Side-chain swaps in a nanobody against a Shewanella enzyme

The surface covered by this nanobody was a largely helical patch, with adjoining loops, on 2-C-methyl-D-erythritol 2,4-cyclodiphosphate synthase from Shewanella oneidensis. All structures and effects on binding were inferred from computer predictions, and none was measured.

Target sequence: MKIRIGHGFDVHKFGEPRPLILCGVEVPYETGLVAHSDGDVVLHAISDAILGAMALGDIGKHFPDTDAAYKGADSRVLLRHCYALAKAKGFELGNLDVTIIAQAPKMAPHIEDMRQVLAADLNADVADINVKATTTEKLGFTGRKEGIAVEAVVLLSRQ

Starting nanobody: QVQLVESGGGMVQPGGSLRLSCAASGFTASNYLESWVRRAPGKGPEWVSSISTGFPGPLYADSVKGRFTISRDNAKNTLYLQMNSLKPEDTALYYCAKVNLSRPGGKIDWGQGTQVTVSS

Predicted starting complex, target first:
């Protein structure tokens, strides 16, 4: 058995007149995130973690902001792409742990739906997927509600 | 039913070139990740290259960068691998693989492989 870890970190600012999509779930809020894609900062961080575990760079290398072909892109397809690369290298998900850092909106009502989206896209048991949220106690840019930060850690394994 | 058929393998001397093809049938999705994976004698599978039908540009393993080029012909639904400057280390059974990205839970579809042998 060979194991690999990956870490992803992503931040997007609020300010787009679009739905707030987090981990494939529409979360009610007054504004969406600024992005070239659909703005799903959670799936971007997870995608970065998977690419990192496979030593394939980061999501910006794979989905450049300057490429019009990715404008408005569905981040679940981006996630599935990154995981399909891991599977082509013989790896499967061990477990995934995600932290959403935001002052608002509240994440708790949406956590279970987020876990189900990830389980479906990663062909995984939901018990291997954790999603959690925290504030920064009104400190810094997250505390001022300027944006959302996400950290993701993934373990991938090959027999 | 998805079917993948590789062709274009054979024997070639070091420094030579081959072009592999993978003809696909039975696909109905708009987004796929397509890959070449090889298995050398006595070794496990080694990823070679990938291309997506709707997203990022080509990716290559470090061992083949600058020598191999992945491409596809959308009209023929065929994936290609142009292999230049071939080395004995490239000797392997080469498989194509496809993953449907348009919906969750896509599994890898594999071809049966085409043999590439690089020797003097």
């Amino acid at each position: 058995m060979k194991i690999r870890i990956g870490h992803g970190f992503d931040v997007h600012k609020f300010g787009e007149p679009r739905p707030l999509i987090l981990c494939g779930v529409e979360v009610p809020y007054e504004t969406g995130l600024v992005a070239h894609s659909d703005g799903d900062v959670v799936l971007h961080a997870i995608s970065d973690a998977i690419l990192g575990a496979m030593a394939l760079g980061d999501i910006g290398k794979h989905f450049p902001d300057t490429d019009a072909a990715y404008k408005g892109a569905d981040s679940r397809v981006l996630l599935r792409h990154c995981y399909a690369l891991a599977k082509a290298k013989g790896f499967e998900l061990g477990n995934l742990d995600v932290t959403i850092i935001a002052q608002a909106p509240k994440m708790a009502p949406h956590i279970e739906d987020m876990r189900q989206v990830l389980a479906a896209d990663l062909n995984a048991d939901v018990a291997d997927i954790n999603v959690k949220a925290t504030t920064t106690e009104k400190l810094g840019f997250t505390g001022r509600k300027e944006g959302i930060a996400v950290e993701a850690v993934v373990l991938l394994s090959r027999q | 039913q998805v079917q993948l058929v590789e062709s274009g393998g054979g024997m070639v001397q070091p420094g030579g070139s081959l072009r592999l093809s993978c003809a696909a049938s039975g696909f109905t999705a708009s987004n796929y990740l397509e890959s070449w994976v090889r298995r050398a004698p006595g070794k496990g599978p080694e990823w070679v290259s990938s291309i997506s039908t709707g997203f990022p540009g080509p990716l290559y393993a470090d061992s083949v960068k600058g020598r191999f080029t992945i491409s596809r012909d959308n009209a023929k639904n065929t994936l290609y691998l142009q292999m230049n400057s071939l080395k004995p280390e490239d000797t392997a059974l080469y498989y194509c693989a496809k993953v449907n990205l348009s919906r969750p839970g896509g599994k890898i579809d594999w071809g049966q492989g085409t043999q590439v042998t690089v020797s003097s």

Residues are numbered sequentially along each chain, not by an antibody scheme. Swapped residues always belong to the binder, and the residues they touch to the target. Each variant was made from and compared with the reference, the best design up to that point.

The first swap was Gly106→Ser in CDR3, the third binding loop, where glycine grazed target Lys87 and Asn123. Compared with the reference, the variant showed essentially no change in predicted affinity and was not kept. Serine only brushed Asn123, probably adding too little surface to matter.

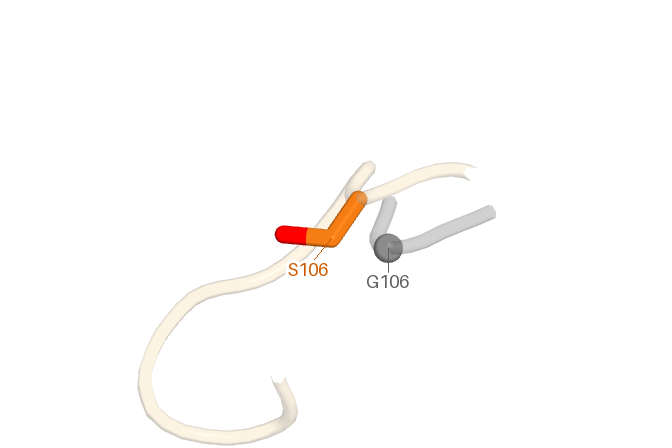
Gly106→Ser, with old side chains gray, new ones orange and target residues blue in the close-ups, though here no target residue is near enough to be drawn. The close-ups each come from a single predicted structure, whose polar contacts are dashed; some don't hold up in repeat predictions, and the text doesn't count them.

Phe55→Met and Pro56→Leu came together in CDR2. The phenylalanine had rested on target Phe63 and hydrogen-bonded through its backbone to Tyr70, while the proline lay against His62. The predicted effect on binding was an improvement, and this became the reference. Met55 packed against His81 and Leu85, and the new leucine met Pro64 and made a backbone-to-backbone hydrogen bond with His62. Proline lacks an amide hydrogen and restricts the backbone, so its removal may have allowed that pairing, although neither swap was tested alone.

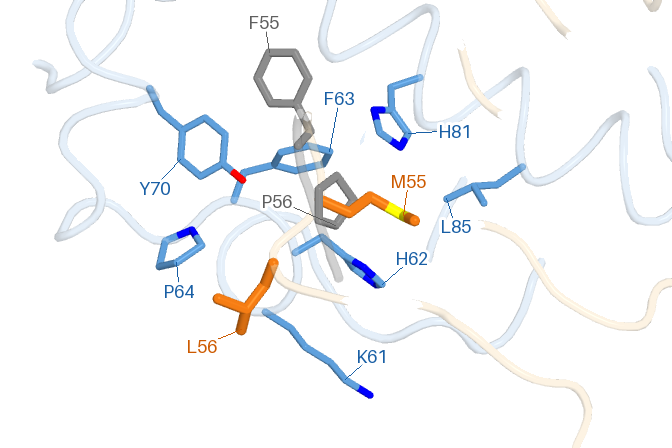
Phe55→Met and Pro56→Leu near target His62, Phe63, Pro64, His81 and Leu85, with the old binder laid onto the new pose.

The next variant combined Asn31→Trp and Leu33→Val in CDR1 with Gly54→Trp and Gly105→Tyr. Asn31 had skimmed target Val77, Leu33 had covered Ala84 and Leu85, and the glycine backbones had bonded to Tyr70 and Ala120, respectively. In modelled binding, the swaps left the binder on par with the reference, which stayed. Trp31 spread over residues around Tyr70, and Trp54 reached Phe63, Leu78 and their neighbors, but Val33 lacked the Leu85 contact. Gains and losses may have cancelled.

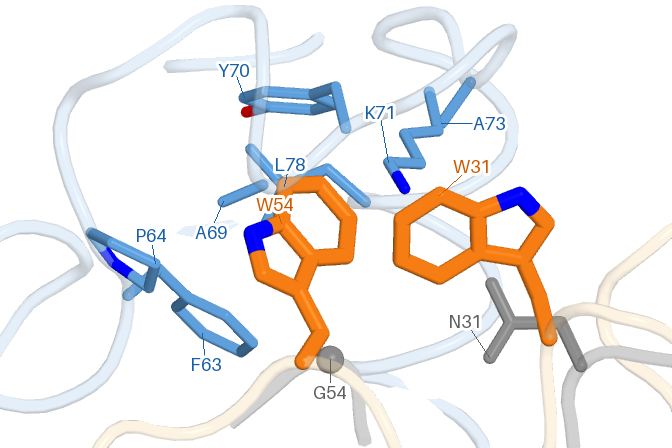
Gly54→Trp and Asn31→Trp among target Phe63, Pro64, Tyr70, Lys71 and Leu78.

Leu59→Ile altered a CDR2 residue that lay against both His62 and Leu85 of the target. The swap appeared detrimental to predicted binding and was dropped. Isoleucine held Leu85 but lost His62, and binder Met55 left His81 and Leu85 for Tyr70. Isoleucine is as hydrophobic as leucine but branches closer to the backbone, so shape was the likely cause.

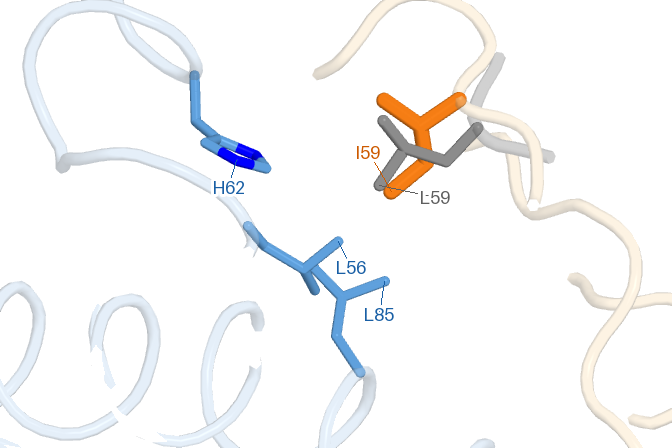
Leu59→Ile beside target Leu56, His62 and Leu85.

Ser35→Ile, Leu56→His, Leu59→Thr and Val99→Leu followed. Ser35 had just reached target Ala88, binder Leu56 had engaged His62 and Pro64, Leu59 had spanned His62 and Leu85, and Val99 had touched Ala84. Together the swaps made predicted binding much weaker and were discarded. The nanobody shifted on the target: His56 moved to Ala69 and Tyr70, Thr59 kept only His62, and binder Leu33 came off Ala84 and Leu85. Disturbed packing plausibly explained the loss, but no single swap could be blamed.

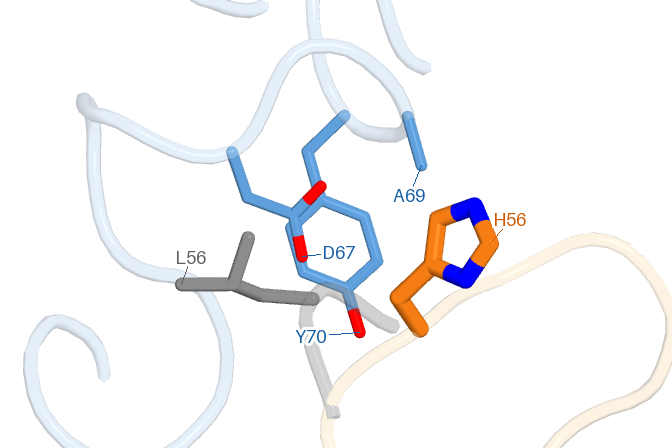
Leu56→His near target Asp67, Ala69 and Tyr70, with the old binder laid onto the new pose.

Another variant carried Gly54→Ile, Leu56→Arg, Arg103→Lys and Gly105→Asn. The old residues had made backbone hydrogen bonds to target Tyr70, His62, Arg80 and Ala120, respectively. Against the reference, this binder showed a slight gain in predicted affinity and replaced it. Ile54 added packing against Phe63 and His81, Arg56 preserved the leucine's contacts, Asn105 reached Asn123, and Lys103 only grazed Arg80. The added packing may have helped, though the credit belonged to the set.

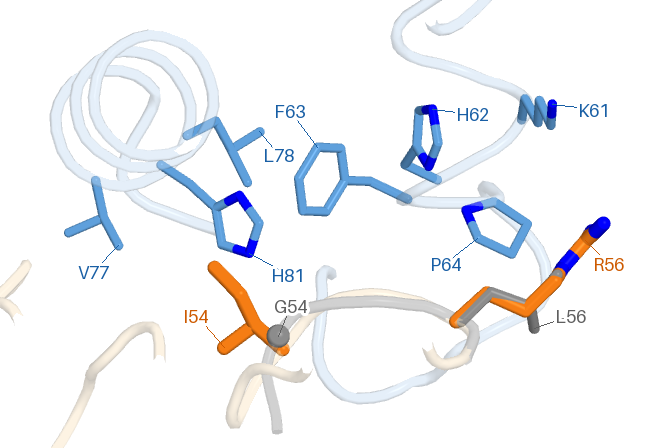
Gly54→Ile and Leu56→Arg with target His62, Phe63, Pro64 and His81.

Asn105→Gln lengthened a residue that had touched target Asn123 and paired backbones with Ala120. The computed effect on binding was neutral, so asparagine stayed. Glutamine leaned on Ala120 instead of Asn123 and kept the backbone bond, which perhaps mattered more than the side chain.

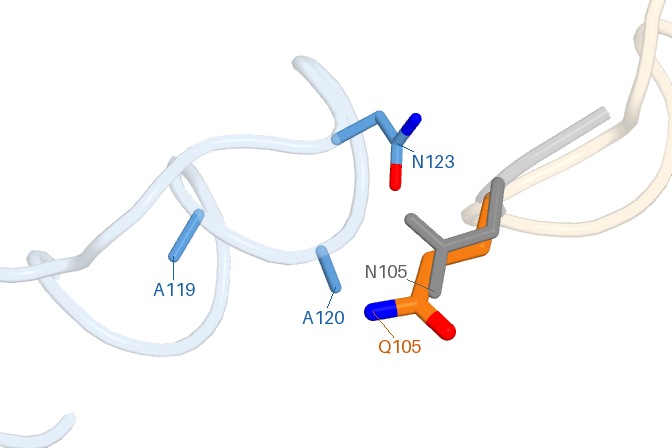
Asn105→Gln beside target Ala119, Ala120 and Asn123.

Ser102→Asp changed a CDR3 residue in marginal contact with target Arg80. In predicted binding, it made the binder slightly superior to the reference and was carried forward. Asp102 formed a backbone hydrogen bond to Arg80. A negative charge near arginine may also have been favorable, although no salt bridge was seen.

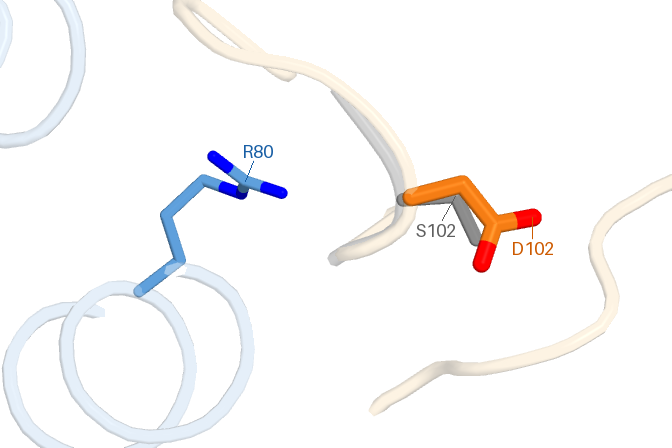
Ser102→Asp beside target Arg80.

Ile54→His was paired with Pro104→Asp. The isoleucine had contacted target Phe63, His81 and Tyr70, and the proline had sat on Ala120. The pair appeared inconsequential for predicted binding and was not retained. His54 covered similar ground without the backbone bond to Tyr70, while Asp104 touched Ala120 and Asp121. Repulsion between the aspartates might have offset that extra contact.

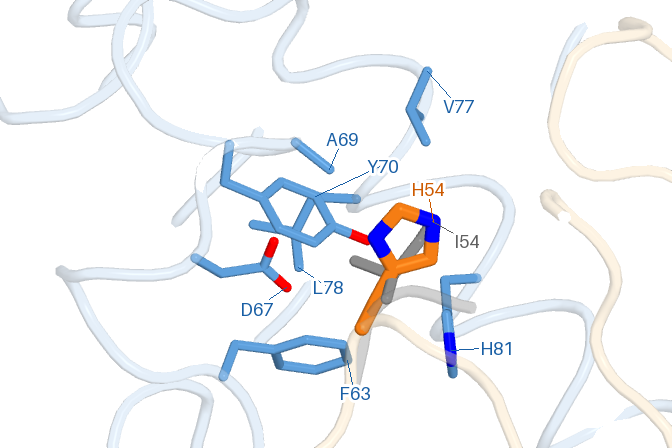
Ile54→His among target Phe63, Tyr70, Val77, Leu78 and His81.

Gly106→Leu replaced a glycine that made only glancing contact with target Lys87. It made modelled binding slightly stronger, and the variant became the reference. Leucine packed against Arg80 and Ala84, and its backbone hydrogen-bonded to Asn123. A larger nonpolar side chain apparently reached helix surface that neither glycine nor the earlier serine could cover.

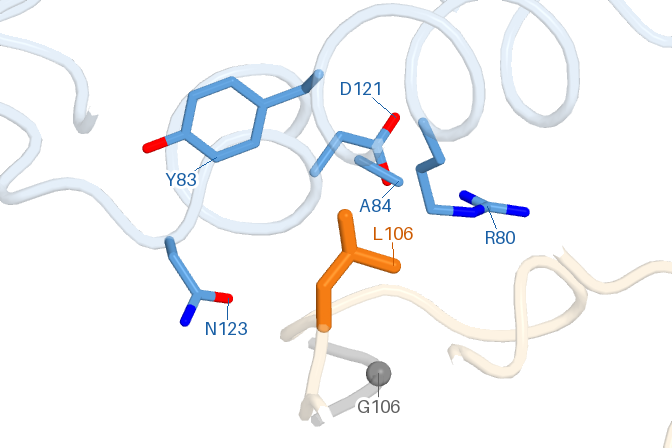
Gly106→Leu with target Arg80, Tyr83, Ala84 and Asn123.

Leu59→Ser and Val99→Thr introduced hydroxyl groups where leucine had met target His62 and Leu85 and valine had met Ala84. Relative to the reference, the variant showed a loss of predicted affinity and was set aside. Ser59 merely brushed target Leu56, and Thr99 scarcely reached Ala84. Lost hydrophobic packing at one or both positions was the probable cost.

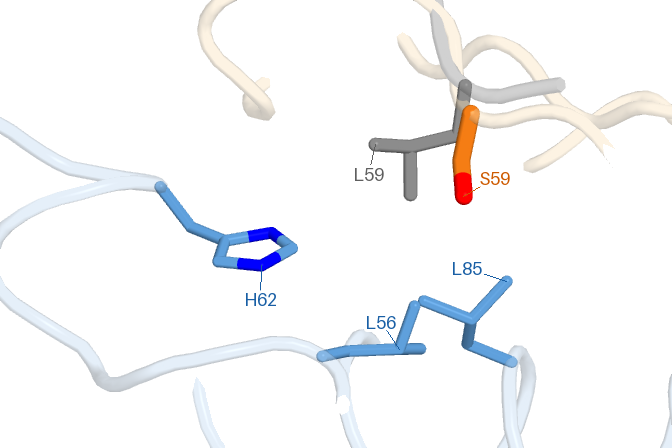
Leu59→Ser near target Leu56, His62 and Leu85.

Ile108→Tyr changed a CDR3 residue that rested on target Lys87. Judged against the reference, the predicted effect on binding was neutral, and isoleucine remained. Tyrosine touched Ala84, Lys87 and Ala88 and hydrogen-bonded to the Ala84 backbone. These richer contacts did not explain the lack of a gain.

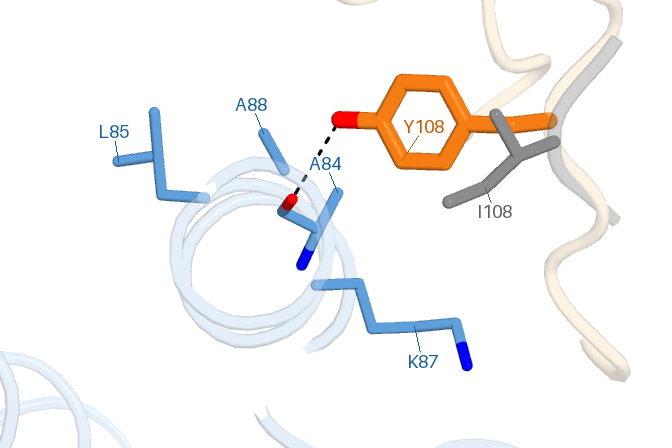
Ile108→Tyr beside target Ala84, Leu85, Lys87 and Ala88.

Arg56→Tyr, Leu101→Tyr, Asn105→Trp and Ile108→Trp were tried together. Arg56 had engaged target His62 and Pro64, Leu101 had lain on Arg80 and His81, Asn105 had bonded to Ala120, and Ile108 had touched Lys87. The swaps left the binder inferior to the reference in expected binding, and none was kept. The rings at 101, 105 and 108 reached more of the target, but binder Ser52, Ile54 and Met55 lost packing against His81, Tyr70 and Phe63, respectively. The combined bulk may have unsettled CDR2.

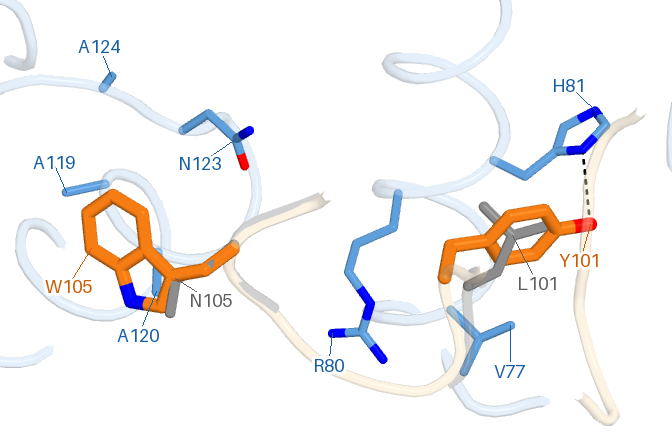
Leu101→Tyr and Asn105→Trp with target Val77, Arg80, His81, Ala120 and Asn123.

Leu59→Thr was then made alone, again replacing the side chain that spanned target His62 and Leu85. It appeared detrimental to computed binding, so leucine stayed. Threonine hardly reached either partner, and binder Ile54 lost its hold on Tyr70. As with isoleucine and serine, the replacement seemed unable to match leucine's reach across the site.

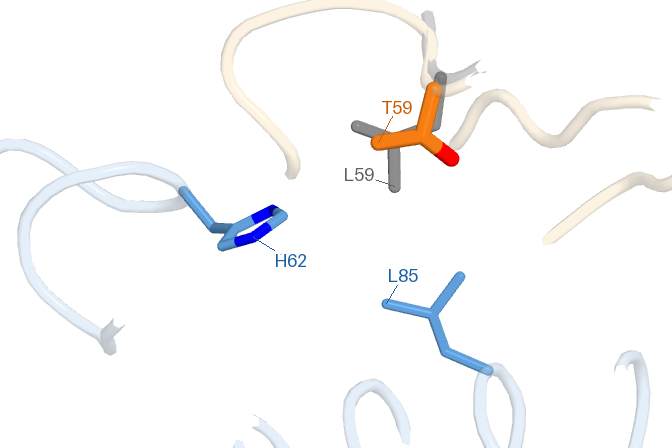
Leu59→Thr beside target His62 and Leu85.

Ser35→Leu, Ser50→Ile, Ser52→Asp and Met55→Thr formed the next variant. Ser35 and Ser50 had lightly touched target Ala88 and Leu85, Ser52 had hydrogen-bonded to His81, and Met55 had packed against Phe63 and His81. The set made predicted binding far weaker and was dropped. Ile50 settled on Leu85, Asp52 kept the His81 bond, and Thr55 contacted His62, Phe63 and Tyr70. However, binder Arg56 lost His62 and Pro64, and framework Trp47 lost Ala88, suggesting that the new residues fitted at their neighbors' expense.

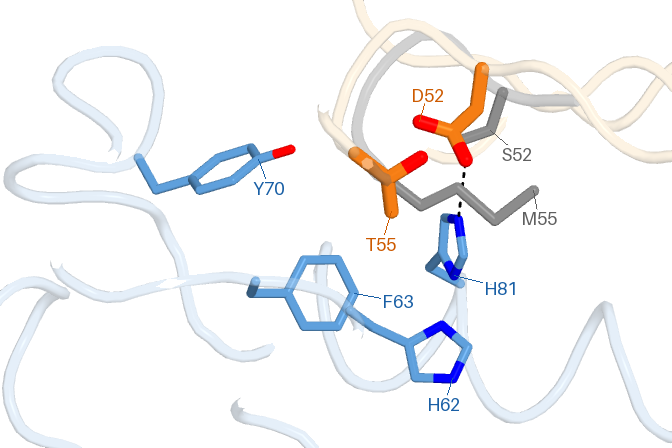
Met55→Thr and Ser52→Asp among target His62, Phe63, Tyr70 and His81.

Asn105→Tyr placed a ring on the residue whose backbone paired with target Ala120. The variant showed no appreciable change in predicted affinity, and the reference stood. Tyrosine kept that bond and packed against Ala120, while binder Leu106 lost its bond to Asn123. As with glutamine, side-chain identity seemed to matter little here.

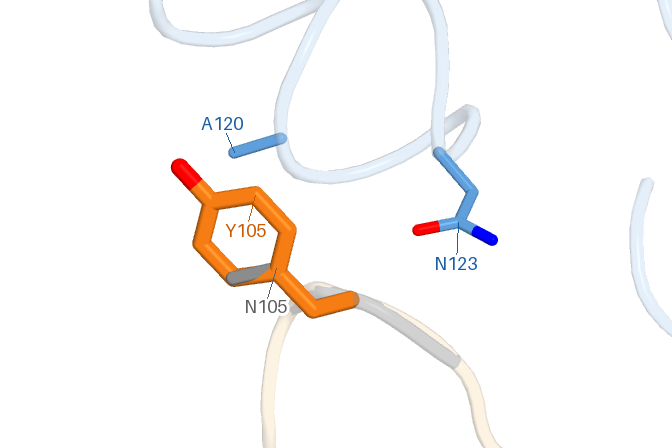
Asn105→Tyr beside target Ala120 and Asn123.

Leu33→Met, Ile54→Tyr, Met55→Tyr and Leu59→His were also combined. Leu33 had covered target Ala84 and Leu85, Ile54 and Met55 had shared Phe63 and His81, and Leu59 had bridged His62 and Leu85. The predicted effect on binding was a large reduction, leaving the reference in place. Met33 kept its partners and both tyrosines made backbone bonds to Tyr70, but His59 only skimmed His62, and binder Arg56 again lost His62 and Pro64. Crowding by the adjacent rings and removal of Leu59 could both have contributed.

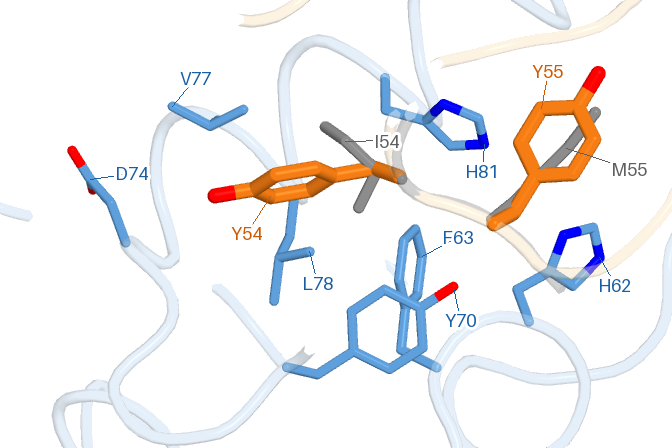
Ile54→Tyr and Met55→Tyr with target His62, Phe63, Tyr70, Leu78 and His81.

The best design overall was the reference established with Gly106→Leu. It differed from the start by Gly54→Ile, Phe55→Met, Pro56→Arg, Ser102→Asp, Arg103→Lys, Gly105→Asn and Gly106→Leu. Its predicted binding was far better than the starting nanobody's, and its interface was modelled with confidence.

Its sequence: QVQLVESGGGMVQPGGSLRLSCAASGFTASNYLESWVRRAPGKGPEWVSSISTIMRGPLYADSVKGRFTISRDNAKNTLYLQMNSLKPEDTALYYCAKVNLDKPNLKIDWGQGTQVTVSS

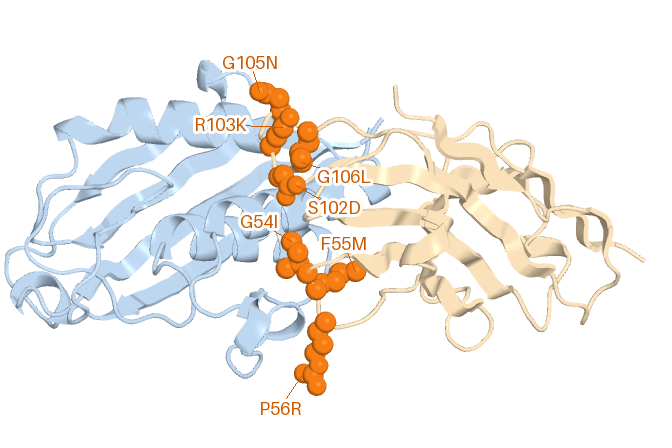
The whole final complex, with the target pale blue, the binder pale orange and side chains that differ from the start as orange spheres.

The predictions favored a binder that laid medium-sized nonpolar side chains along the target helix running through Arg80, His81, Ala84 and Leu85. The clearest preference was for leucine at binder position 59, bridging target His62 and Leu85: every variant that replaced it fared worse. Binder Leu106 and Asp102 each brought a small benefit near target Arg80. Binder Leu33, Trp47, Val99 and Leu101 supplied further packing, although none was tested alone.

In CDR2, the favored arrangement had Ser52 hydrogen-bonded to target His81, Ile54 and Met55 against target Phe63 and His81, and a residue at 56, such as leucine or arginine, whose backbone could pair with target His62. That evidence came from grouped swaps. Binder position 105 kept its backbone bond to target Ala120 with varied side chains, and position 108 accepted isoleucine or tyrosine. The predictions argued against combinations that broke the backbone pairing with target His62, and against adding aromatic bulk simply to touch more surface, which never improved on the reference.